# Side-chain swaps in a minibinder against a SnoaL-like protein

The target was a SnoaL-like domain-containing protein, possibly a single domain of it, and the binder was a helical miniprotein of 85 residues.

Target sequence: MGLTAMESNLDIIRATYEGASEENVRNLLAALAPNATWTEAAGFPYAGTYTGPEAIIANVFQRLATEWIDYRAEVHTYLADGDRVAAFGVYSGTYRKTGKAMTATFAHLYRLKDGKIVSMEQYVDSAMVRQALVD

Starting binder: SELEAKEELLEKVVKFEEIARNTVEKLEDFKDDEDAMDELIDALYNFLMKIANALFGEDSEEHKKKIKEAKKELKKEKEKIIAKR

Here is the predicted structure of the unmutated complex.
């Protein structure tokens, strides 16, 4: 595996976090393989494995956009090796229904093939997220 | 084609009837707070506009018109909820 392939995978993933929100969405949608699996951790409110861009948008991103105020994922560390990229960071947001803010550490573990995301697995401090969901 | 896949994705994400039904349920959580209902409707509108822009660019009037109509229908549902209070 060459340096160019590893930089390409890392660059692909960085582009889904580091720009303006619309740019990040555009880059993610362009990078998703048609049958990509997207796994939200068991303790997260949107827990499950979603296959393909439609399911990912509807079951994860639309819910984040409408159920939270100012939800963001800020990455502070990337690790890349071969066809895997890990992004480590902190979520922040306020749950609309309760008005409660949270911050929660996360990791997103990606696998890529031919420059496309074929899977993502989320790991998250779900206790910090869930405390915001209830009064 | 790539264009056909993008249009199919947008149509599935912006299924007006399904969006309206699901969003009305969420609006009920805020039935005593009209500003919160407006904020929820705006959040959905902004999200759908972001998806349309990401797929077709910011100047796609055709897709933006559909999303604007969805927002209008949600405003009507909000008024129905307020009227029942």
């Amino acid at each position: 595996m060459g340096l160019t392939a590893m930089e390409s995978n890392l660059d692909i993933i960085r582009a889904t976090y580091e720009g303006a929100s619309e740019e990040n969405v555009r880059n993610l949608l362009a990078a998703l393989a048609p049958n990509a699996t997207w796994t939200e951790a068991a303790g997260f409110p949107y827990a499950g494995t979603y296959t393909g861009p439609e399911a990912i948008i509807a079951n994860v991103f639309q819910r984040l956009a409408t159920e939270w105020i100012d939800y963001r994922a800020e990455v502070h560390t990337y690790l890349a090796d071969g066809d895997r990229v890990a992004a480590f960071g902190v979520y922040s947001g306020t749950y609309r229904k309760t008005g409660k803010a949270m911050t929660a550490t996360f990791a997103h573990l990606y696998r890529l093939k031919d420059g496309k995301i074929v899977s993502m697995e989320q790991y998250v401090d779900s206790a910090m997220v869930r405390q915001a969901l209830v009064d | 084609s790539e264009l056909e896949a993008k249009e199919e994705l947008l149509e599935k994400v912006v299924k007006f009837e399904e969006i309206a039904r699901n969003t009305v349920e969420k609006l009920e959580d805020f039935k005593d707070d009209e500003d919160a209902m407006d904020e929820l409707i705006d959040a959905l509108y902004n999200f759908l506009m972001k998806i349309a822009n990401a797929l077709f660019g910011e100047d796609s009037e055709e897709h933006k018109k559909k999303i604007k109509e969805a927002k209008k229908e949600l405003k009507k549902e909000k008024e129905k909820i307020i009227a029942k209070r």

The site on the target comprised two helical stretches, S21 to L29 and P53 to E67, and the loop residues R96 and K97. All structures and effects on binding described here were computed, not measured. Each mutant was made from, and compared with, the working design, meaning the best sequence up to that point.

## T23N+L40I

Binder T23 had no steady target contact, while L40 lay against target T66 and R96. With both swapped, predicted binding was stronger, and the mutant became the working design. N23 grazed target Q62 and T66, I40 kept only R96, and binder E39 gained a salt bridge to that arginine. This charge pair may have helped, but neither swap could be credited alone.

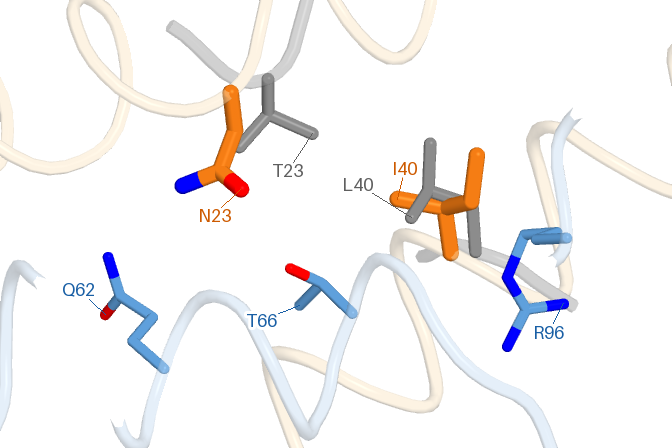
T23N+L40I near target Q62, T66 and R96, with old side chains gray, new ones orange and target residues blue. Only one of the repeated predictions is pictured each time, with dashes for its possible hydrogen bonds; the text follows the consensus of the predictions, so the two can differ.

## K26L

Binder K26 hydrogen-bonded to target T66 and formed a salt bridge with E67. Swapping it for leucine left predicted binding about the same, so the lysine stayed. L26 rested against both target residues, and its nonpolar contact perhaps offset the lost polar bonds.

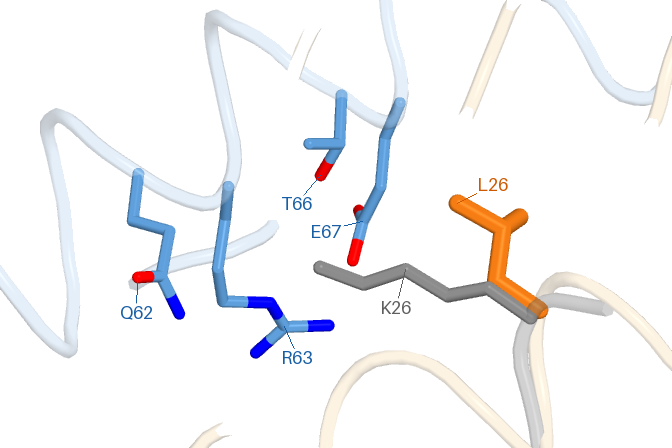
K26L beside target Q62, R63, T66 and E67.

## F16S

F16, in a binder loop, made no lasting contact with the target. The serine mutant was a better predicted binder and was carried forward. S16 only brushed target A58, but binder I19 now met A58 and Q62, and binder N23 hydrogen-bonded to Q62. Binder K12 lost its salt bridge to target E54, and binder L44 its contact with Q62. Removing the bulky ring probably let the second helix settle differently on the target.

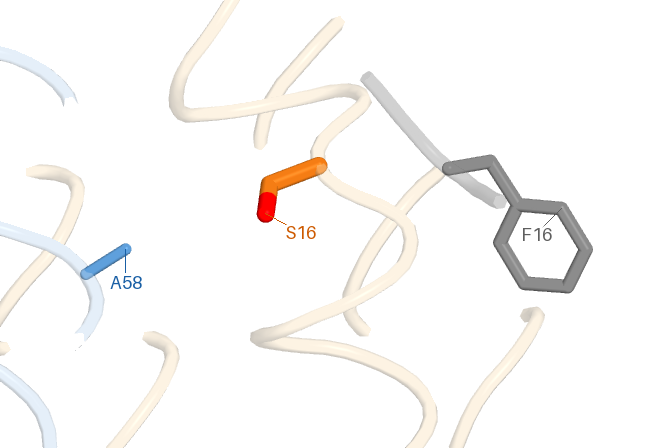
F16S near target A58, with the old binder laid onto the new pose.

## N22Q+F30L

In the binder's second helix, N22 lightly touched target A58, Q62 and R63, and F30 leaned on target R96 and K97. The double mutant was about as likely to bind, by the model, and was set aside. The longer Q22 hydrogen-bonded to target N59 and Q62 and lay against R63, whereas L30 lost hold of the target loop and binder K26 stopped packing against T66. Gains and losses may have cancelled.

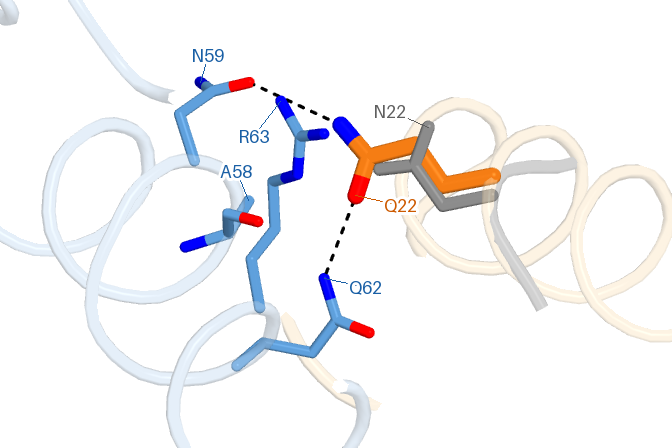
N22Q with target A58, N59, Q62 and R63.

## K12E

K12, in the binder's first helix, rested against target E54. Reversing its charge made predicted binding far weaker, and the lysine was retained. E12 still touched E54, putting two negative charges together, while binder I19, N23 and K26 lost interactions with target Q62. Repulsion plausibly disturbed the fit well beyond the swapped residue.

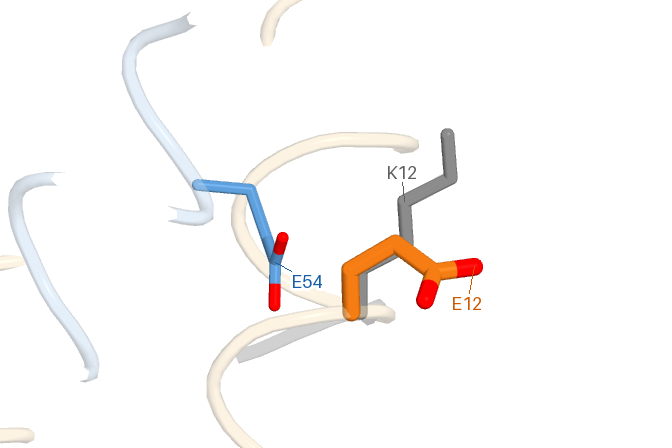
K12E next to target E54.

## E18Q

Binder E18, in the second helix, just reached target A58 and N59. The glutamine mutant was neither a better nor a poorer predicted binder and was not kept. Q18 formed a hydrogen bond to N59, which may have been worth little more than the bonds to water it replaced.

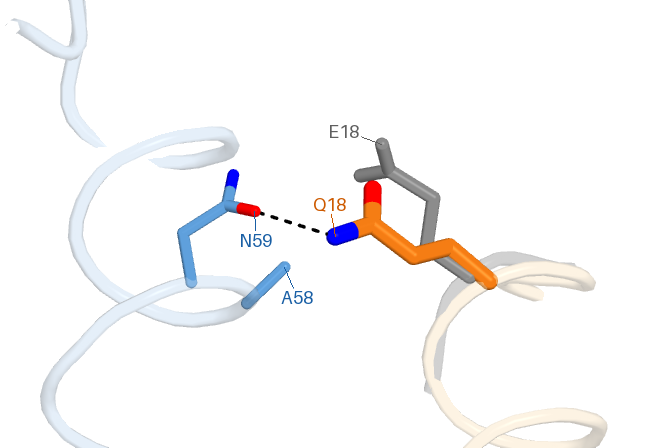
E18Q alongside target A58 and N59.

## E18K+K26L+D59A

Binder E18 skimmed target A58 and N59, K26 bonded to target Q62, T66 and E67, and the binder loop residue D59 had no steady partner. Together, the three swaps gave stronger predicted binding and a new working design.

K18 lay against target N59 and hydrogen-bonded to it, L26 touched T66 and E67, and A59 stayed clear of the target. Binder N23 added a hydrogen bond to target T66, while binder L44 shifted from T66 to Q62. K26L alone had been neutral in an earlier background, suggesting that the gain needed at least one of the other swaps. Both removed a negative charge, which might suit a site bearing several glutamates.

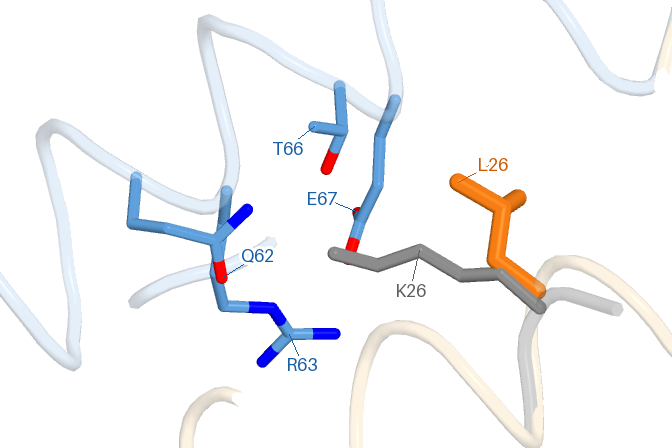
K26L in the triple mutant, with target Q62, R63, T66 and E67.

## L9F+F47A+A54E

Binder L9 covered target P53, E54 and I57; F47 met target I57, F61, Q62 and A65; and binder A54 sat against target V25 and R26. This mutant was a far poorer predicted binder and was dropped. F9 traded I57 for target L29, A47 scarcely reached A65, and the new glutamate hydrogen-bonded to the backbone of target E22. Poorer coverage of hydrophobic I57 or an added acid near E22 could have contributed, but the effects could not be separated.

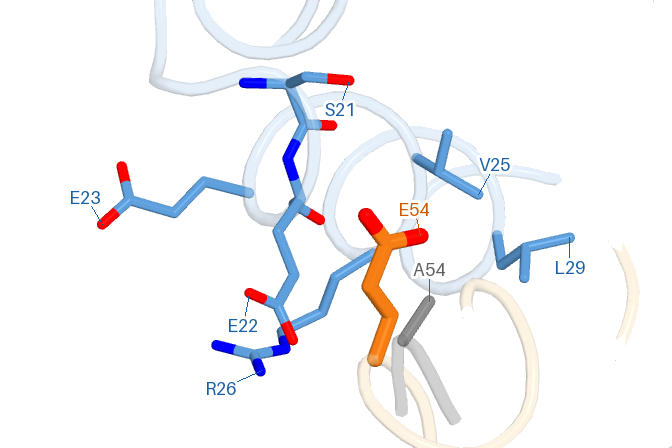
A54E among target S21, E22, E23, V25, R26 and L29.

## I19Y+N23Y

Binder I19 nestled against target A58 and Q62, and N23 hydrogen-bonded to target Q62 and T66. With two tyrosines the binder was far less likely to bind, by the model, so the working design stood. Y19 made only glancing contact with Q62, and Y23 touched T66 without either hydrogen bond. One or both rings were probably too large for this closely fitted face.

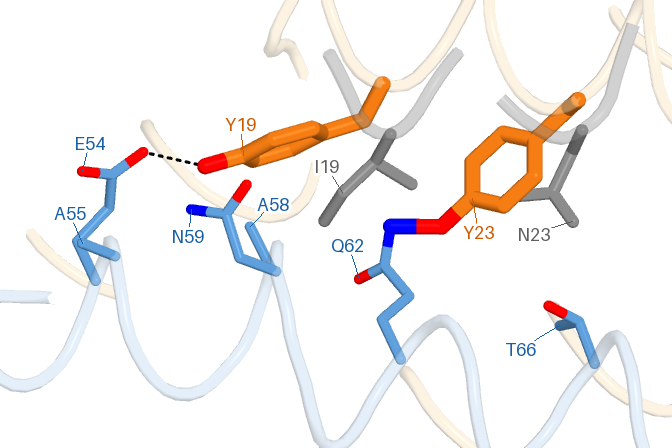
I19Y+N23Y facing target E54, A55, A58, N59, Q62 and T66.

## N23E+I40D+K50R

Binder N23 bonded to target Q62 and T66, I40 touched target R96, and K50 hydrogen-bonded to target S21 while lying along E22 and V25. Predicted binding was far weaker after these swaps, and none was kept. The model could not place the mutant with confidence, so its contacts offered no explanation. Two new acids at the interface may have been costly, since charged groups resist losing their water.

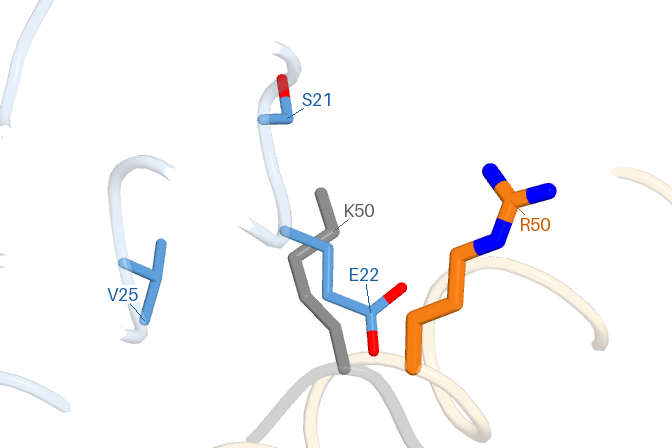
K50R from the triple mutant, with target S21, E22 and V25.

## K50R

Here binder K50, the partner of target S21, E22 and V25, was swapped alone. Predicted binding hardly changed, and the lysine remained. Arginine, also long and positive, reproduced its contacts, including the hydrogen bond. This pointed to N23E, I40D or the combination as the source of the preceding loss.

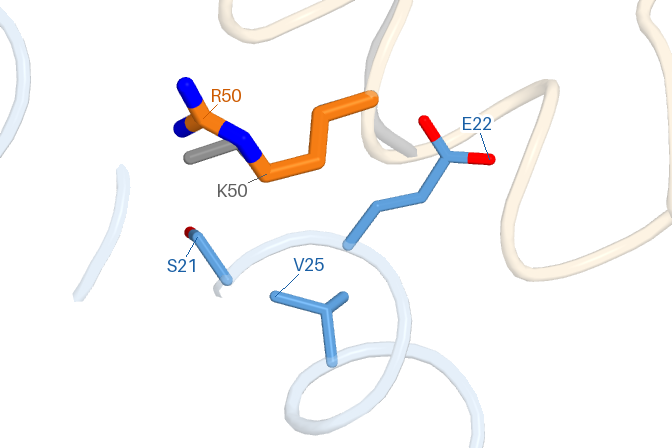
K50R alone, with target S21, E22 and V25.

## L26Y

Binder L26 lay across target T66 and E67. The tyrosine mutant was a comparable predicted binder and was not adopted. Y26 reached target R96 and K97 and hydrogen-bonded to the backbones of E67 and K97. The position seemed to accept quite different side chains, each finding its own partners.

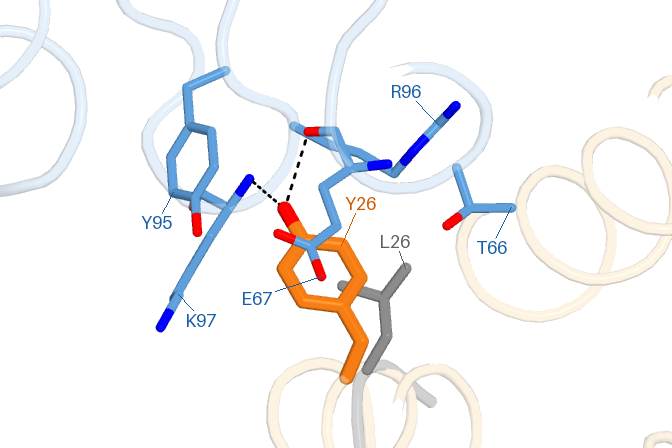
L26Y with target T66, E67, Y95, R96 and K97.

## K50L

Binder K50 offered target S21 a hydrogen bond and also contacted E22 and V25. With leucine there, the mutant was about as likely to bind, by the model, and the working design was unchanged. L50 lost S21 but kept E22 and V25, and binder A54 gained a backbone hydrogen bond with target R26. A positive charge therefore appeared dispensable here.

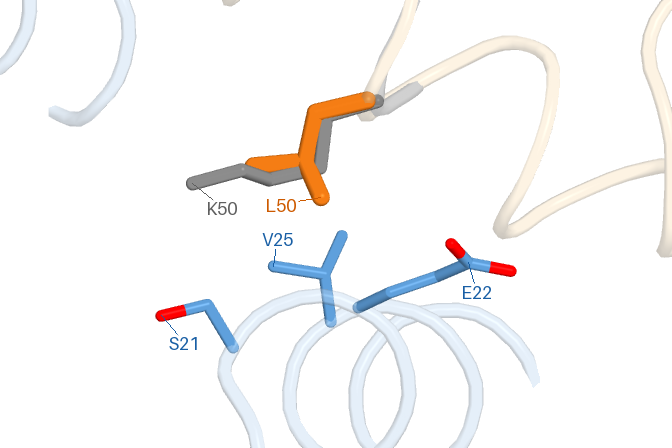
K50L against target S21, E22 and V25.

## F47D

F47, in the binder's third helix, spread over target I57, F61, Q62 and A65. Aspartate left predicted binding roughly where it had been and was not carried forward. D47 retained only A65. The contacts did not explain why losing so much aromatic packing cost so little, but the result cautioned against blaming F47A alone for the earlier loss.

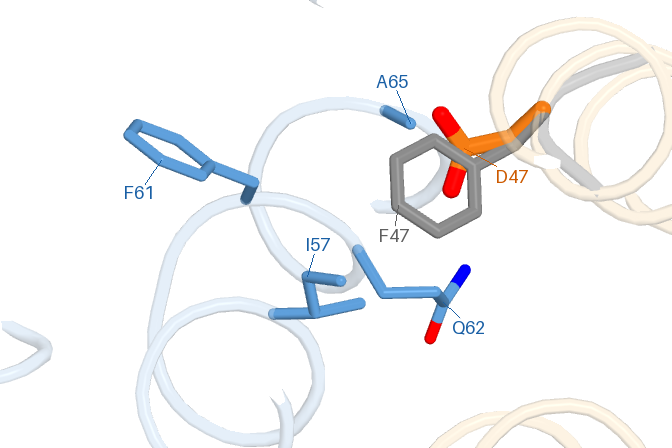
F47D with target I57, F61, Q62 and A65.

## L9N+I40W+K50Y

Binder L9 contacted target P53, E54 and I57, I40 contacted target R96, and K50 met target S21, E22 and V25. The triple swap produced a far poorer predicted binder, which was discarded. N9 had no steady contact, W40 extended onto target T66, and binder N23 lost its hold on that threonine. Y50 kept the lysine's partners. Lost hydrophobic packing at position 9 and crowding by tryptophan were both plausible causes.

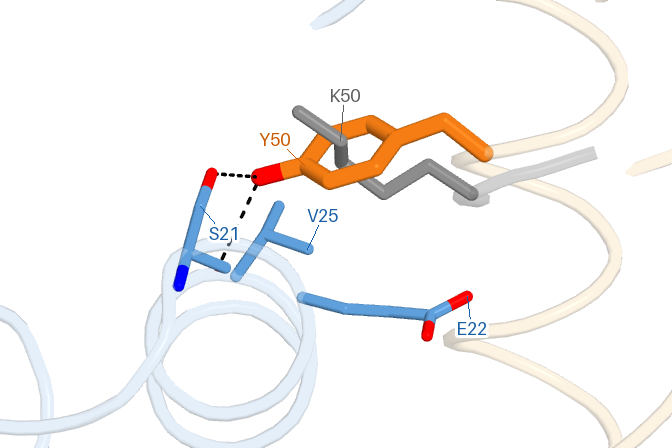
K50Y near target S21, E22 and V25.

## L9G+L44P

Binder L9 sat on target P53, E54 and I57, and L44 on target Q62. Replacing both leucines made predicted binding far weaker, so both stayed. G9 only grazed E54, P44 only grazed Q62 and T66, and binder N23 lost its hydrogen bonds to the target. Glycine has no side chain to pack, and proline interrupts helical hydrogen bonding, so either may have loosened its helix as well as the interface.

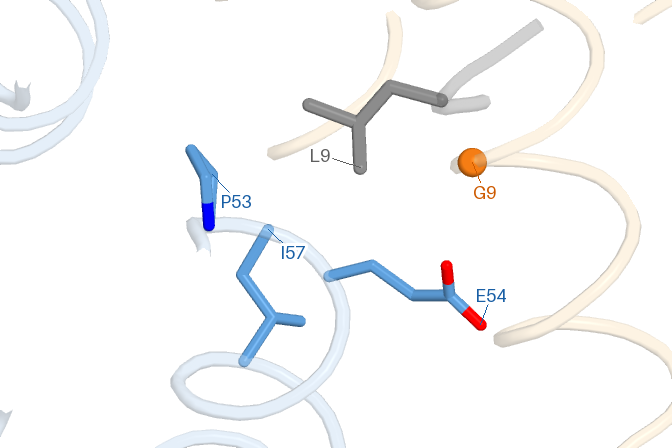
L9G opposite target P53, E54 and I57.

## The final design: F16S+E18K+T23N+K26L+L40I+D59A

The best design combined T23N+L40I, F16S and E18K+K26L+D59A. It was a far better predicted binder than the start, with a confidently modelled interface.

Final binder: SELEAKEELLEKVVKSEKIARNNVELLEDFKDDEDAMDEIIDALYNFLMKIANALFGEASEEHKKKIKEAKKELKKEKEKIIAKR

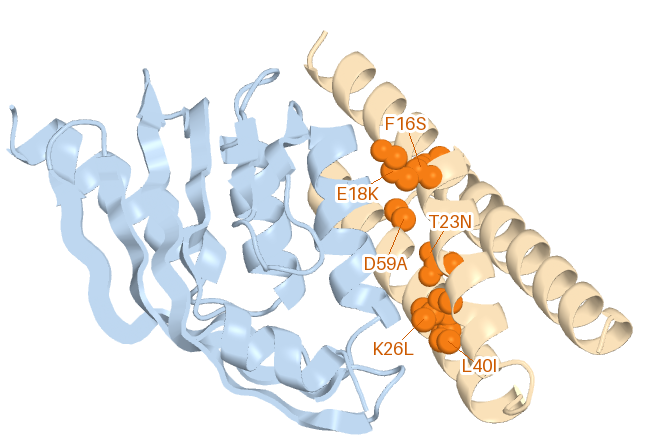
The final complex, with the target pale blue, the binder pale orange and side chains that differ from the start as orange spheres.

## What this target wants from a binder

The predictions favored a close fit along the target helix from P53 to E67. On the binder, that meant aliphatic side chains at L9 and V13 against target I57, another at I19 against A58 and Q62, and a small amide at N23 bonding to Q62 and T66. Binder K18 engaged target N59, and binder E39 and I40 held target R96, although the evidence for all these positions came from contacts or combined swaps. Single swaps supported serine over phenylalanine at binder position 16 and lysine over glutamate at position 12. Positions 26, 47 and 50 were tolerant despite their contacts.

The clearest thing to avoid, by the model, was an acid at binder position 12, facing target E54. The predictions also disfavored combinations that replaced L9, put large rings at 19 and 23, placed acids at 23 and 40, or introduced glycine and proline into the binder's contacting helices.